Side-chain replacements in an antibody Fv against a ferredoxin-type protein

The target is a 4Fe-4S ferredoxin-type domain-containing protein, or one domain of it: MRVDGTFIGVQVDDAAAQDGAIAAKLTEVCPVDIFADAGGTVQVVEGNVDECVLCRLCMDATPAGTVTILKLYDDEATLA

The starting antibody Fv is: VH: QVQLKQSDAELVKPGASVKISCKASGYTYELLLLHWVKQKPEQGLDWIGYILIDFGLAKYNEKFKDKVTLTADKSSSTASMHLNSLTSEDSAVYFCKRRAKGGSYWGQGTTLTVSS VL: DILMTQSHKFMSTSVGDRVSITCKASQDIGDYLAWYQQKPGRSPKVLIYSASNRYTGVPDRFTGSGSGTDFTLTISNVQSEDLTDYFCQQIQVIPSTFGVGTKLELK

Modelled complex:
């Protein structure tokens, strides 16, 4: 799944988005509440996507490839 | 702890322009997004827009795009809101705010009075 | 834009009472609603986020409930410091929008 704000894009692997442990973890770690747990699935809160502070906590807390953060202001460069 | 400190109250005449500033301190993140909100007495709150301080990139509520210009200075961590062609409808308290876990941090507000 | 309606601009109550403030969204916003308290001359203070979660340090007499379009802030055992203004805000979509507020007054 992918949800874009004006400045930030958030991408979550489709299979991982259905994993309740991933949904809980992403909801826990984000310091600006980009993620929510919608009945055991990942929801990306569109109104909060541009709040991303590039902390990498969501990427670090999940398996590689689970979450991709895109800097839309920088030709969609991914956050390394 | 992030703190937002806004510039002092302004008393201005109709037709003038004004700049209201918001200085952020105490944050350590790579990016900072600041929101601006207008509050008129007994009319509630209107979201004006936000600015990514690090790059001066702004997004506006369509209702304000011809009234407001948002700018930022990364070196001083200061966002500024410029209001043009002031009328009595622009008299309000203006807040800057930022998102945090479970809520927001707000500046103290800046009262703008437009009086002929 | 999503219209946020607080049907009562003023509500009268007494210290020790239970009062409920309502907020209605013009479309389904899930749980993406916050409640704020604002004292005169002060900036808003968040009480409730995600419709029902208390922000850190908010007394448990403040309870948020509802989802979709109908939301309620309930204050049990009202204290004198609670006699002030309360707003809802939707944060699901841009532009984010607010209710006009409800002022709690002493009966």
């Amino acid at each position: 799944m992918r949800v874009d704000g004006t400045f930030i894009g958030v991408q979550v692997d489709d299979a991982a988005a259905q994993d309740g442990a991933i949904a809980a973890k992403l909801t826990e770690v984000c310091p600006v509440d980009i993620f929510a747990d919608a009945g055991g699935t990942v929801q990306v809160v569109e109104g909060n996507v541009d709040e991303c502070v590039l902390c990498r906590l969501c990427m670090d807390a999940t398996p590689a490839g689970t979450v991709t953060i895109l800097k839309l202001y920088d030709d969609e460069a991914t956050l390394a | 702890q992030v703190q937002l400190k806004q510039s002092d109250a302004e008393l201005v005449k109709p037709g003038a322009s004004v700049k209201i500033s918001c200085k952020a301190s105490g944050y350590t993140y790579e990016l900072l997004l600041l929101h601006w909100v207008k509050q008129k007495p007994e009319q509630g709150l209107d979201w004006i827009g936000y600015i990514l301080i690090d790059f001066g990139l702004a997004k506006y509520n369509e209702k304000f795009k011809d009234k407001v210009t948002l700018t930022a200075d990364k070196s001083s961590s200061t966002a500024s809101m410029h209001l043009n062609s002031l009328t009595s409808e622009d008299s309000a308290v203006y807040f800057c705010k930022r998102r945090a876990k479970g809520g927001s941090y707000w500046g103290q507000g800046t009262t703008l009075t437009v009086s002929s | 834009d999503i219209l946020m309606t607080q049907s009562h601009k003023f509500m009268s109550t007494s210290v020790g009472d239970r009062v409920s403030i309502t907020c209605k969204a013009s479309q389904d916003i899930g749980d993406y609603l916050a409640w704020y308290q604002q004292k005169p001359g002060r900036s808003p203070k968040v009480l409730i986020y995600s419709a029902s979660n208390r922000y850190t340090g908010v007394p448990d007499r403040f309870t948020g409930s509802g989802s979709g379009t109908d939301f309620t802030l309930t204050i049990s055992n009202v204290q004198s410091e609670d006699l002030t203004d309360y707003f809802c805000q939707q944060i699901q979509v841009i532009p984010s929008t607010f209710g006009v507020g409800t002022k709690l007054e002493l009966k």

HC and LC mark the antibody's heavy and light chains, each numbered sequentially rather than by an antibody scheme. The site combines hydrophobic target residues (F7, P31, V53, L54, Y73) with acidic ones (D33, D50, E51), mostly in loops, and includes Q43, V45 and G47 on the LC side. Every structure and every effect on binding here is predicted, not measured. Each trial modifies the parent sequence, the best design so far, and is compared with it.

Trial 1 makes HC K101N in CDR-H3. The lysine forms a salt bridge with target D33, lies against P31 and hydrogen-bonds to the backbone of T27, E28 and C30. Predicted affinity falls. Asparagine keeps only a backbone hydrogen bond with target P31, probably because it lacks the reach and charge for the rest.

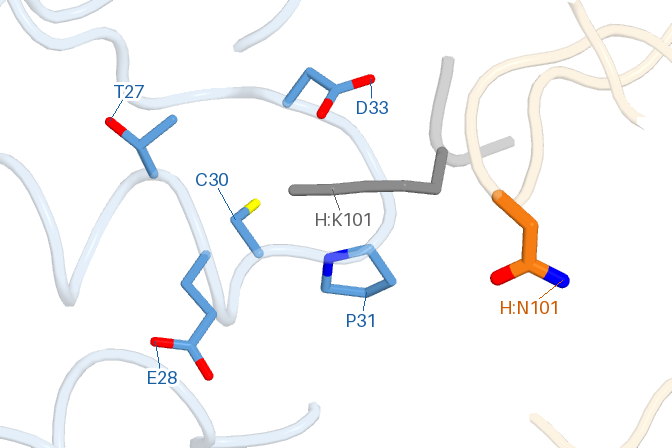
HC K101N beside target T27, E28, C30, P31 and D33, with the old side chain gray, the new one orange and target residues blue. Here and below, any dashes link polar atoms that lie close in one sampled model; the text follows the consensus of the predictions, so the two can differ.

Trial 2 pairs HC L33K in CDR-H1 with HC A100W in CDR-H3. The leucine rests on target F7, D50 and E51, while the alanine grazes P31 and D33. The design ranks far lower. With no reliable model of the complex, neither replacement can be singled out.

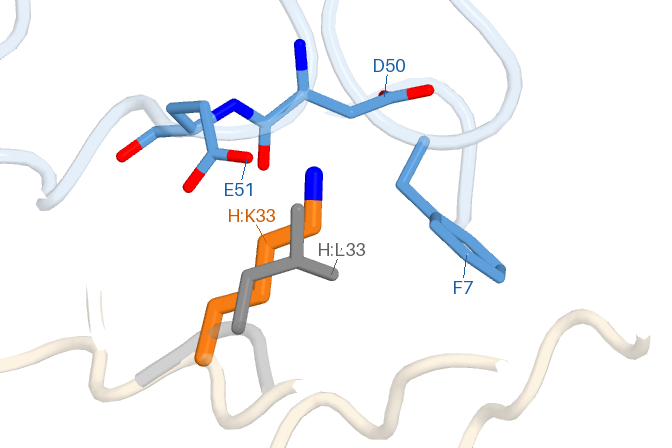
HC L33K with target F7, D50 and E51.

Trial 3 shortens side chains through HC L31A, L33S and K59G. HC L31 covers target V53 and L54, HC L33 meets F7, D50 and E51, and HC K59 hydrogen-bonds to T6. Predicted affinity drops, and the binder's placement becomes uncertain. Lost packing surface is a plausible cause.

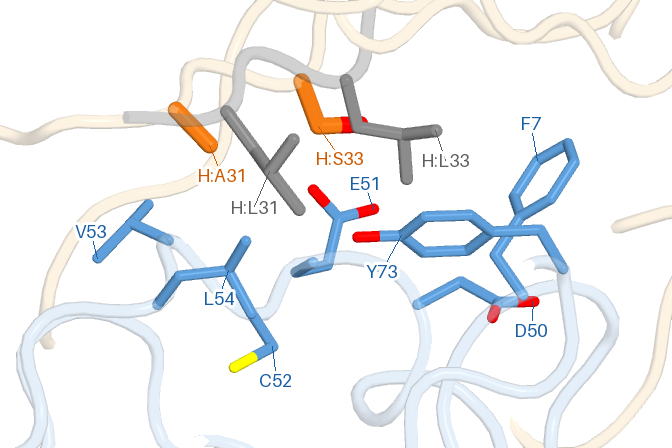
HC L31A and L33S near target F7, D50, E51, V53 and L54.

Trial 4 combines HC E30P, LC G30L and LC I91T. The glutamate lies against target L54, the glycine has no lasting contact, and the isoleucine brushes V45, G47 and N48. Predicted affinity rises, and all three enter the parent sequence. HC P30 still meets target L54, LC L30 makes no consistent contact, and LC T91 just reaches G47. Proline may stiffen CDR-H1 while removing a negative charge near an acidic target, but its share is not isolated.

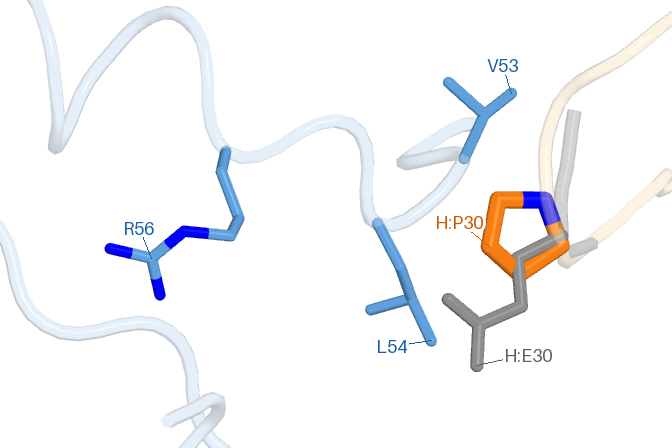
HC E30P beside target V53, L54 and R56.

Trial 5 makes HC L31V and L33I. In this parent, HC L31 touches target V53, L54 and Y73, and HC L33 spans F7, D50 and E51. The result ranks far lower. Valine retains only target L54, and isoleucine loses F7. Both branch closer to the backbone than leucine, so shape probably matters beyond hydrophobicity.

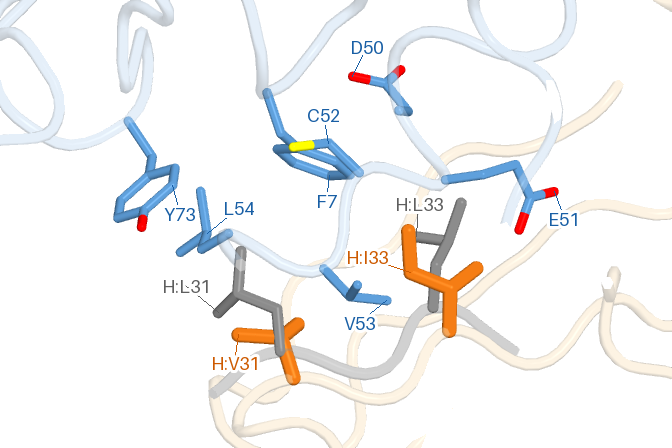
HC L31V and L33I among target F7, D50, E51, V53, L54 and Y73.

Trial 6 introduces HC L33Y and, in CDR-H2, HC Y50R. Both original residues contact target F7 and D50, and the tyrosine hydrogen-bonds to D50. Predicted affinity falls sharply. No dependable binding arrangement emerges, so crowding around target F7 is only a guess.

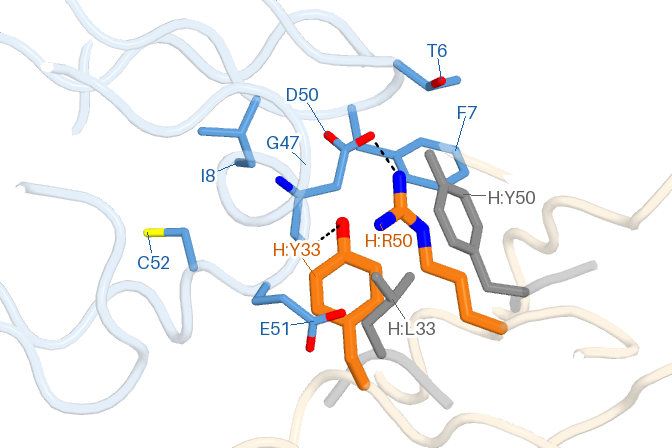
HC L33Y and Y50R near target F7, D50 and E51.

Trial 7 joins HC L33I, HC R99N and LC Y32H. The leucine sits on target F7, D50 and E51, the CDR-H3 arginine on V32, N48 and E51, and the CDR-L1 tyrosine on V45. This variant ranks far below the parent sequence. Isoleucine now keeps target F7 but loses E51, asparagine hydrogen-bonds to E51 but leaves V32 and N48, and histidine stays on V45. The new bond apparently cannot offset the lost packing and positive charge.

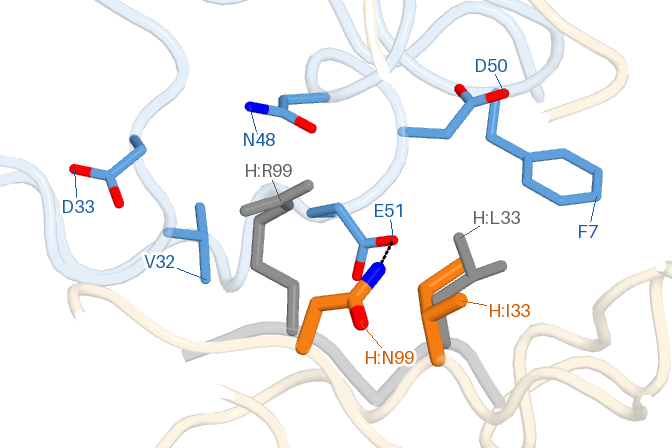
HC R99N and L33I with target F7, V32, D33, N48, D50 and E51.

Trial 8 makes HC H35F and F55I. The histidine hydrogen-bonds to target E51, and the phenylalanine leans on Y73. Predicted affinity declines. Both new residues touch the same partners, but HC F35 cannot donate a hydrogen bond. Leaving the carboxylate against a nonpolar ring may be costly, though the smaller HC I55 could also contribute.

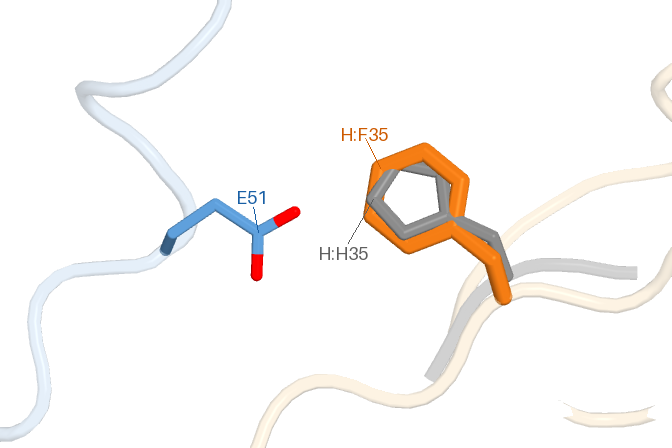
HC H35F beside target E51.

Trial 9 tests HC Y50H alone, replacing the tyrosine that contacts target F7 and hydrogen-bonds to D50. The ranking is essentially unchanged, and the parent sequence keeps tyrosine. Histidine holds target F7 but loses D50, suggesting that the hydrogen bond is dispensable while a ring remains against F7.

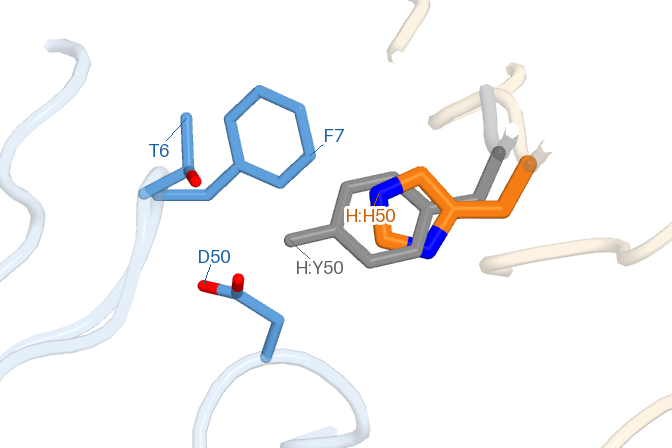
HC Y50H with target T6, F7 and D50.

Trial 10 combines HC L31M, L33M and Y50H. HC L31 contacts target V53, L54 and Y73, while the other two share F7 and D50, with the leucine also reaching E51. The design ranks lower. HC M31 loses target Y73, HC M33 loses E51, and HC H50 again keeps only F7. Since histidine alone is neutral, the flexible methionines are the likelier cause.

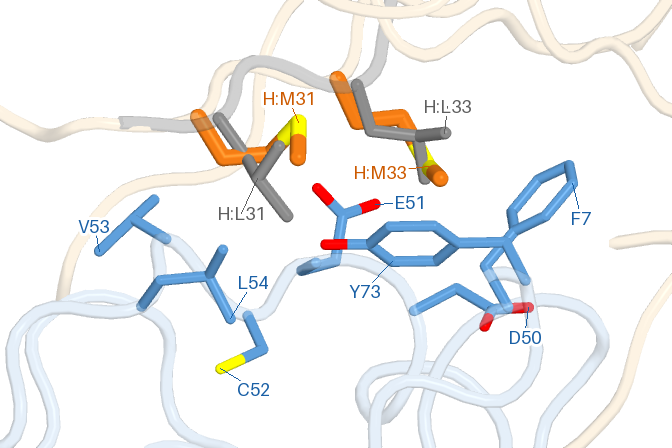
HC L31M and L33M near target F7, D50, E51, V53, L54 and Y73.

Trial 11 makes HC S104A in CDR-H3 and LC D31R in CDR-L1, where neither residue consistently touches the target. The pair ranks higher and is carried forward. The new residues also stay clear, while HC Y29 picks up target P31 and HC K101 stops packing against D33. These shifts do not clearly explain the gain. Exchanging negative for positive charge may suit the acidic target at a distance.

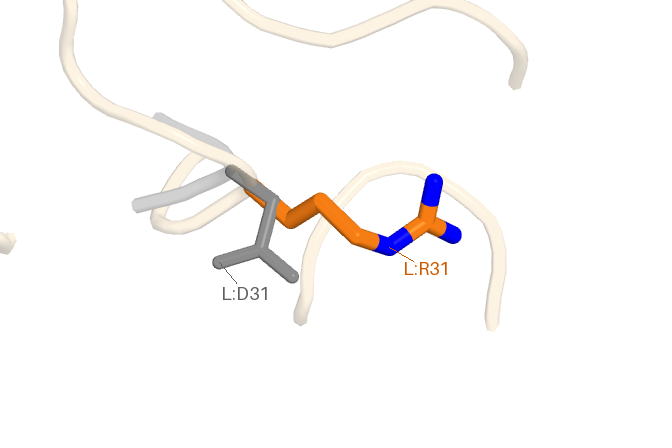
LC D31R, with the old binder laid onto the new pose and no target residue close enough to draw.

Trial 12 brings together HC F55W, K59T and A100F. The phenylalanine contacts target Y73, the lysine now only skims T6 and F7, and the alanine skims P31 and D33. Predicted affinity falls steeply. Tryptophan keeps target Y73, threonine hydrogen-bonds to T6, and HC F100 adds no real contact. HC Y29 loses target P31 and HC R99 loses its packing on V32, hinting that added bulk disturbs neighbouring residues.

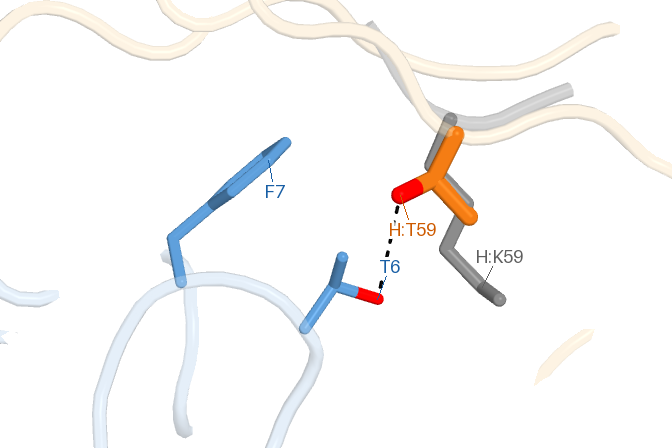
HC K59T beside target T6 and F7.

Trial 13 makes HC Y29H and R99L. The tyrosine covers target P31, V53 and C55. The arginine contacts V32, N48 and E51, with a hydrogen bond to N48 and a salt bridge to D33. The variant ranks far lower. Histidine keeps only target V53 and leucine only E51, and the backbone bond from HC G102 to D33 disappears. Both CDR-H1 and CDR-H3 seem to loosen their hold.

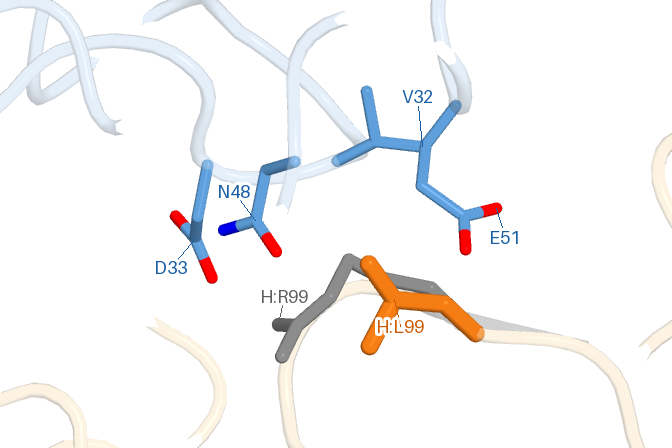
HC R99L with target V32, D33, N48 and E51.

Trial 14 tests HC L33K alone, again replacing the leucine on target F7, D50 and E51. There is a large fall in predicted affinity. Lysine forms a salt bridge with target E51 and a hydrogen bond to the D50 backbone, but loses F7. Stripping water from a charge and giving up nonpolar packing probably cost more than these bonds return. This replacement could also account for trial 2.

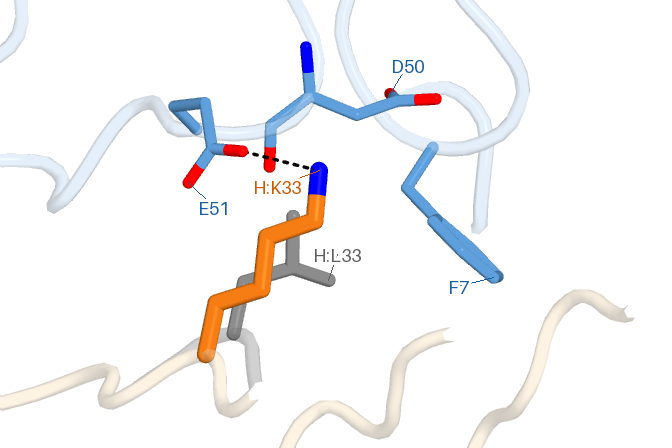
HC L33K against target F7, D50 and E51.

Trial 15 combines HC Y29I, P30W and Y50E. HC Y29 lies on target P31, V53 and C55, HC P30 on L54, and HC Y50 on F7 and D50. The design ranks far lower. Tryptophan spreads over target V53, L54 and C55, but isoleucine loses steady contact, and glutamate leaves F7 and sits near the like-charged D50. Repulsion and lost aromatic packing are likely contributors.

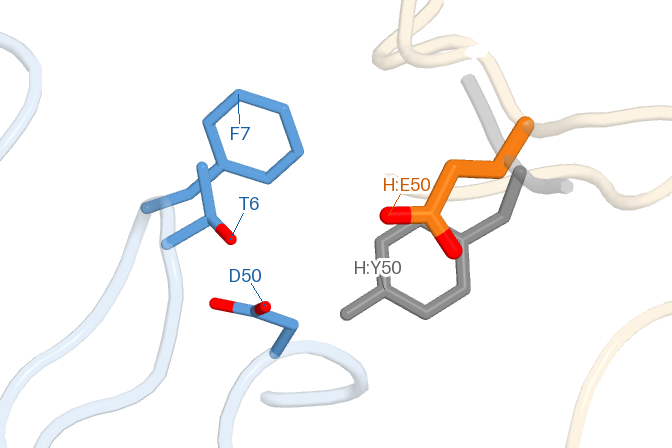
HC Y50E near target T6, F7 and D50.

Trial 16 makes LC Y32Q. The tyrosine touches target A36, Q43 and V45 and hydrogen-bonds to Q43. Predicted affinity rises, and glutamine joins the parent sequence. It touches only target V45, but LC Q92 now hydrogen-bonds to Q43, and HC R99 trades its bond to N48 for one to the V32 backbone. Glutamine may let its neighbours settle better, even with less contact of its own.

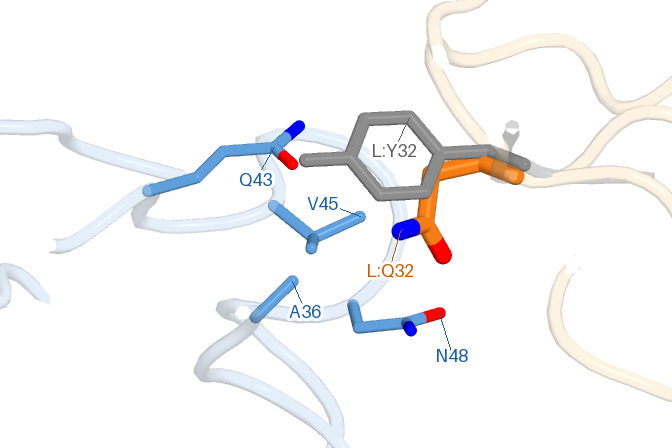
LC Y32Q with target A36, Q43, V45 and N48.

Trial 17 pairs HC Y29W with L31G. The tyrosine meets target P31, V53 and C55, and the leucine V53 and L54. Predicted affinity falls. Tryptophan exchanges target P31 for L57, glycine scarcely reaches C52 and V53, and HC P30 slips off L54. The larger ring does not appear to compensate for the missing leucine.

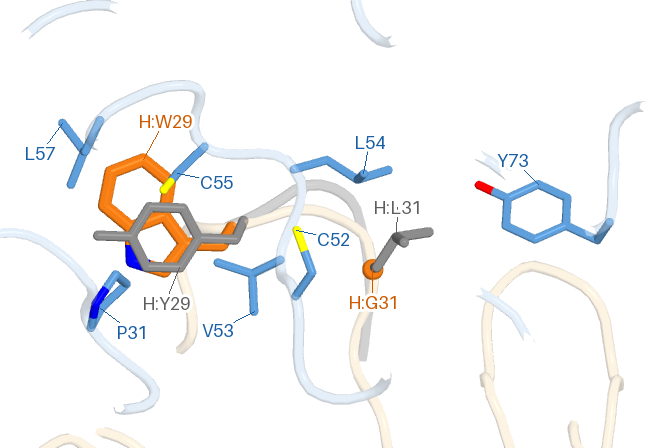
HC Y29W and L31G near target P31, V53, L54, C55 and L57.

Trial 18 combines HC L31G with LC Q32N. The leucine rests on target V53 and L54, and the glutamine on V45. This design ranks lower. Asparagine keeps target V45 and hydrogen-bonds to Q43, while glycine again makes little contact and HC P30 again leaves L54. The recurrence points toward the glycine, though it is never tested alone.

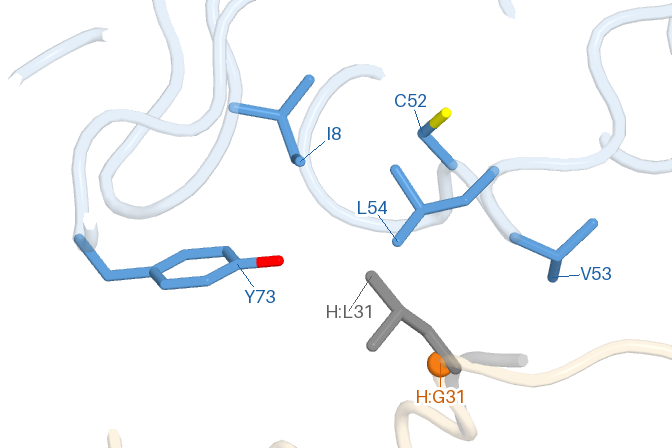
HC L31G beside target C52, V53 and L54.

The best design comes from trial 16 and carries HC E30P and S104A with LC G30L, D31R, Y32Q and I91T. It ranks far higher than the start, with a confidently predicted interface in which LC L30 now contacts target Q43.

Its sequence is: VH: QVQLKQSDAELVKPGASVKISCKASGYTYPLLLLHWVKQKPEQGLDWIGYILIDFGLAKYNEKFKDKVTLTADKSSSTASMHLNSLTSEDSAVYFCKRRAKGGAYWGQGTTLTVSS VL: DILMTQSHKFMSTSVGDRVSITCKASQDILRQLAWYQQKPGRSPKVLIYSASNRYTGVPDRFTGSGSGTDFTLTISNVQSEDLTDYFCQQTQVIPSTFGVGTKLELK

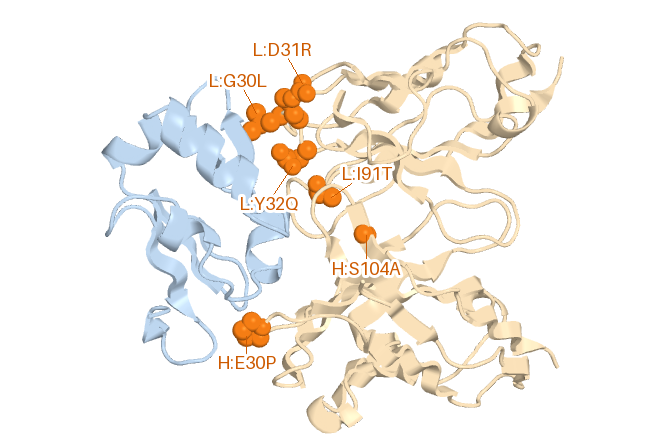
The final complex, with the target pale blue, the binder pale orange and side chains that differ from the start as orange spheres.

Against this target, the predictions favor leucine at HC 31 over target V53 and L54, and leucine at HC 33 across F7, D50 and E51. Every design replacing either ranks lower, though usually with other replacements present. They favor rings at HC 29 for target P31 and V53, at HC 50 for F7 (tyrosine or histidine), and at HC 55 for Y73. Long, positive side chains at HC 99 and 101 suit target D33 and the nearby backbone, and a hydrogen-bond donor at HC 35 suits E51.

The predicted gains come around this core: glutamine at LC 32 beside target V45, and grouped replacements that remove acidic residues at HC 30 and LC 31. The predictions discourage lysine at HC 33 and, less certainly, a negative charge facing target D50, bulk at HC 100 and glycine at HC 31.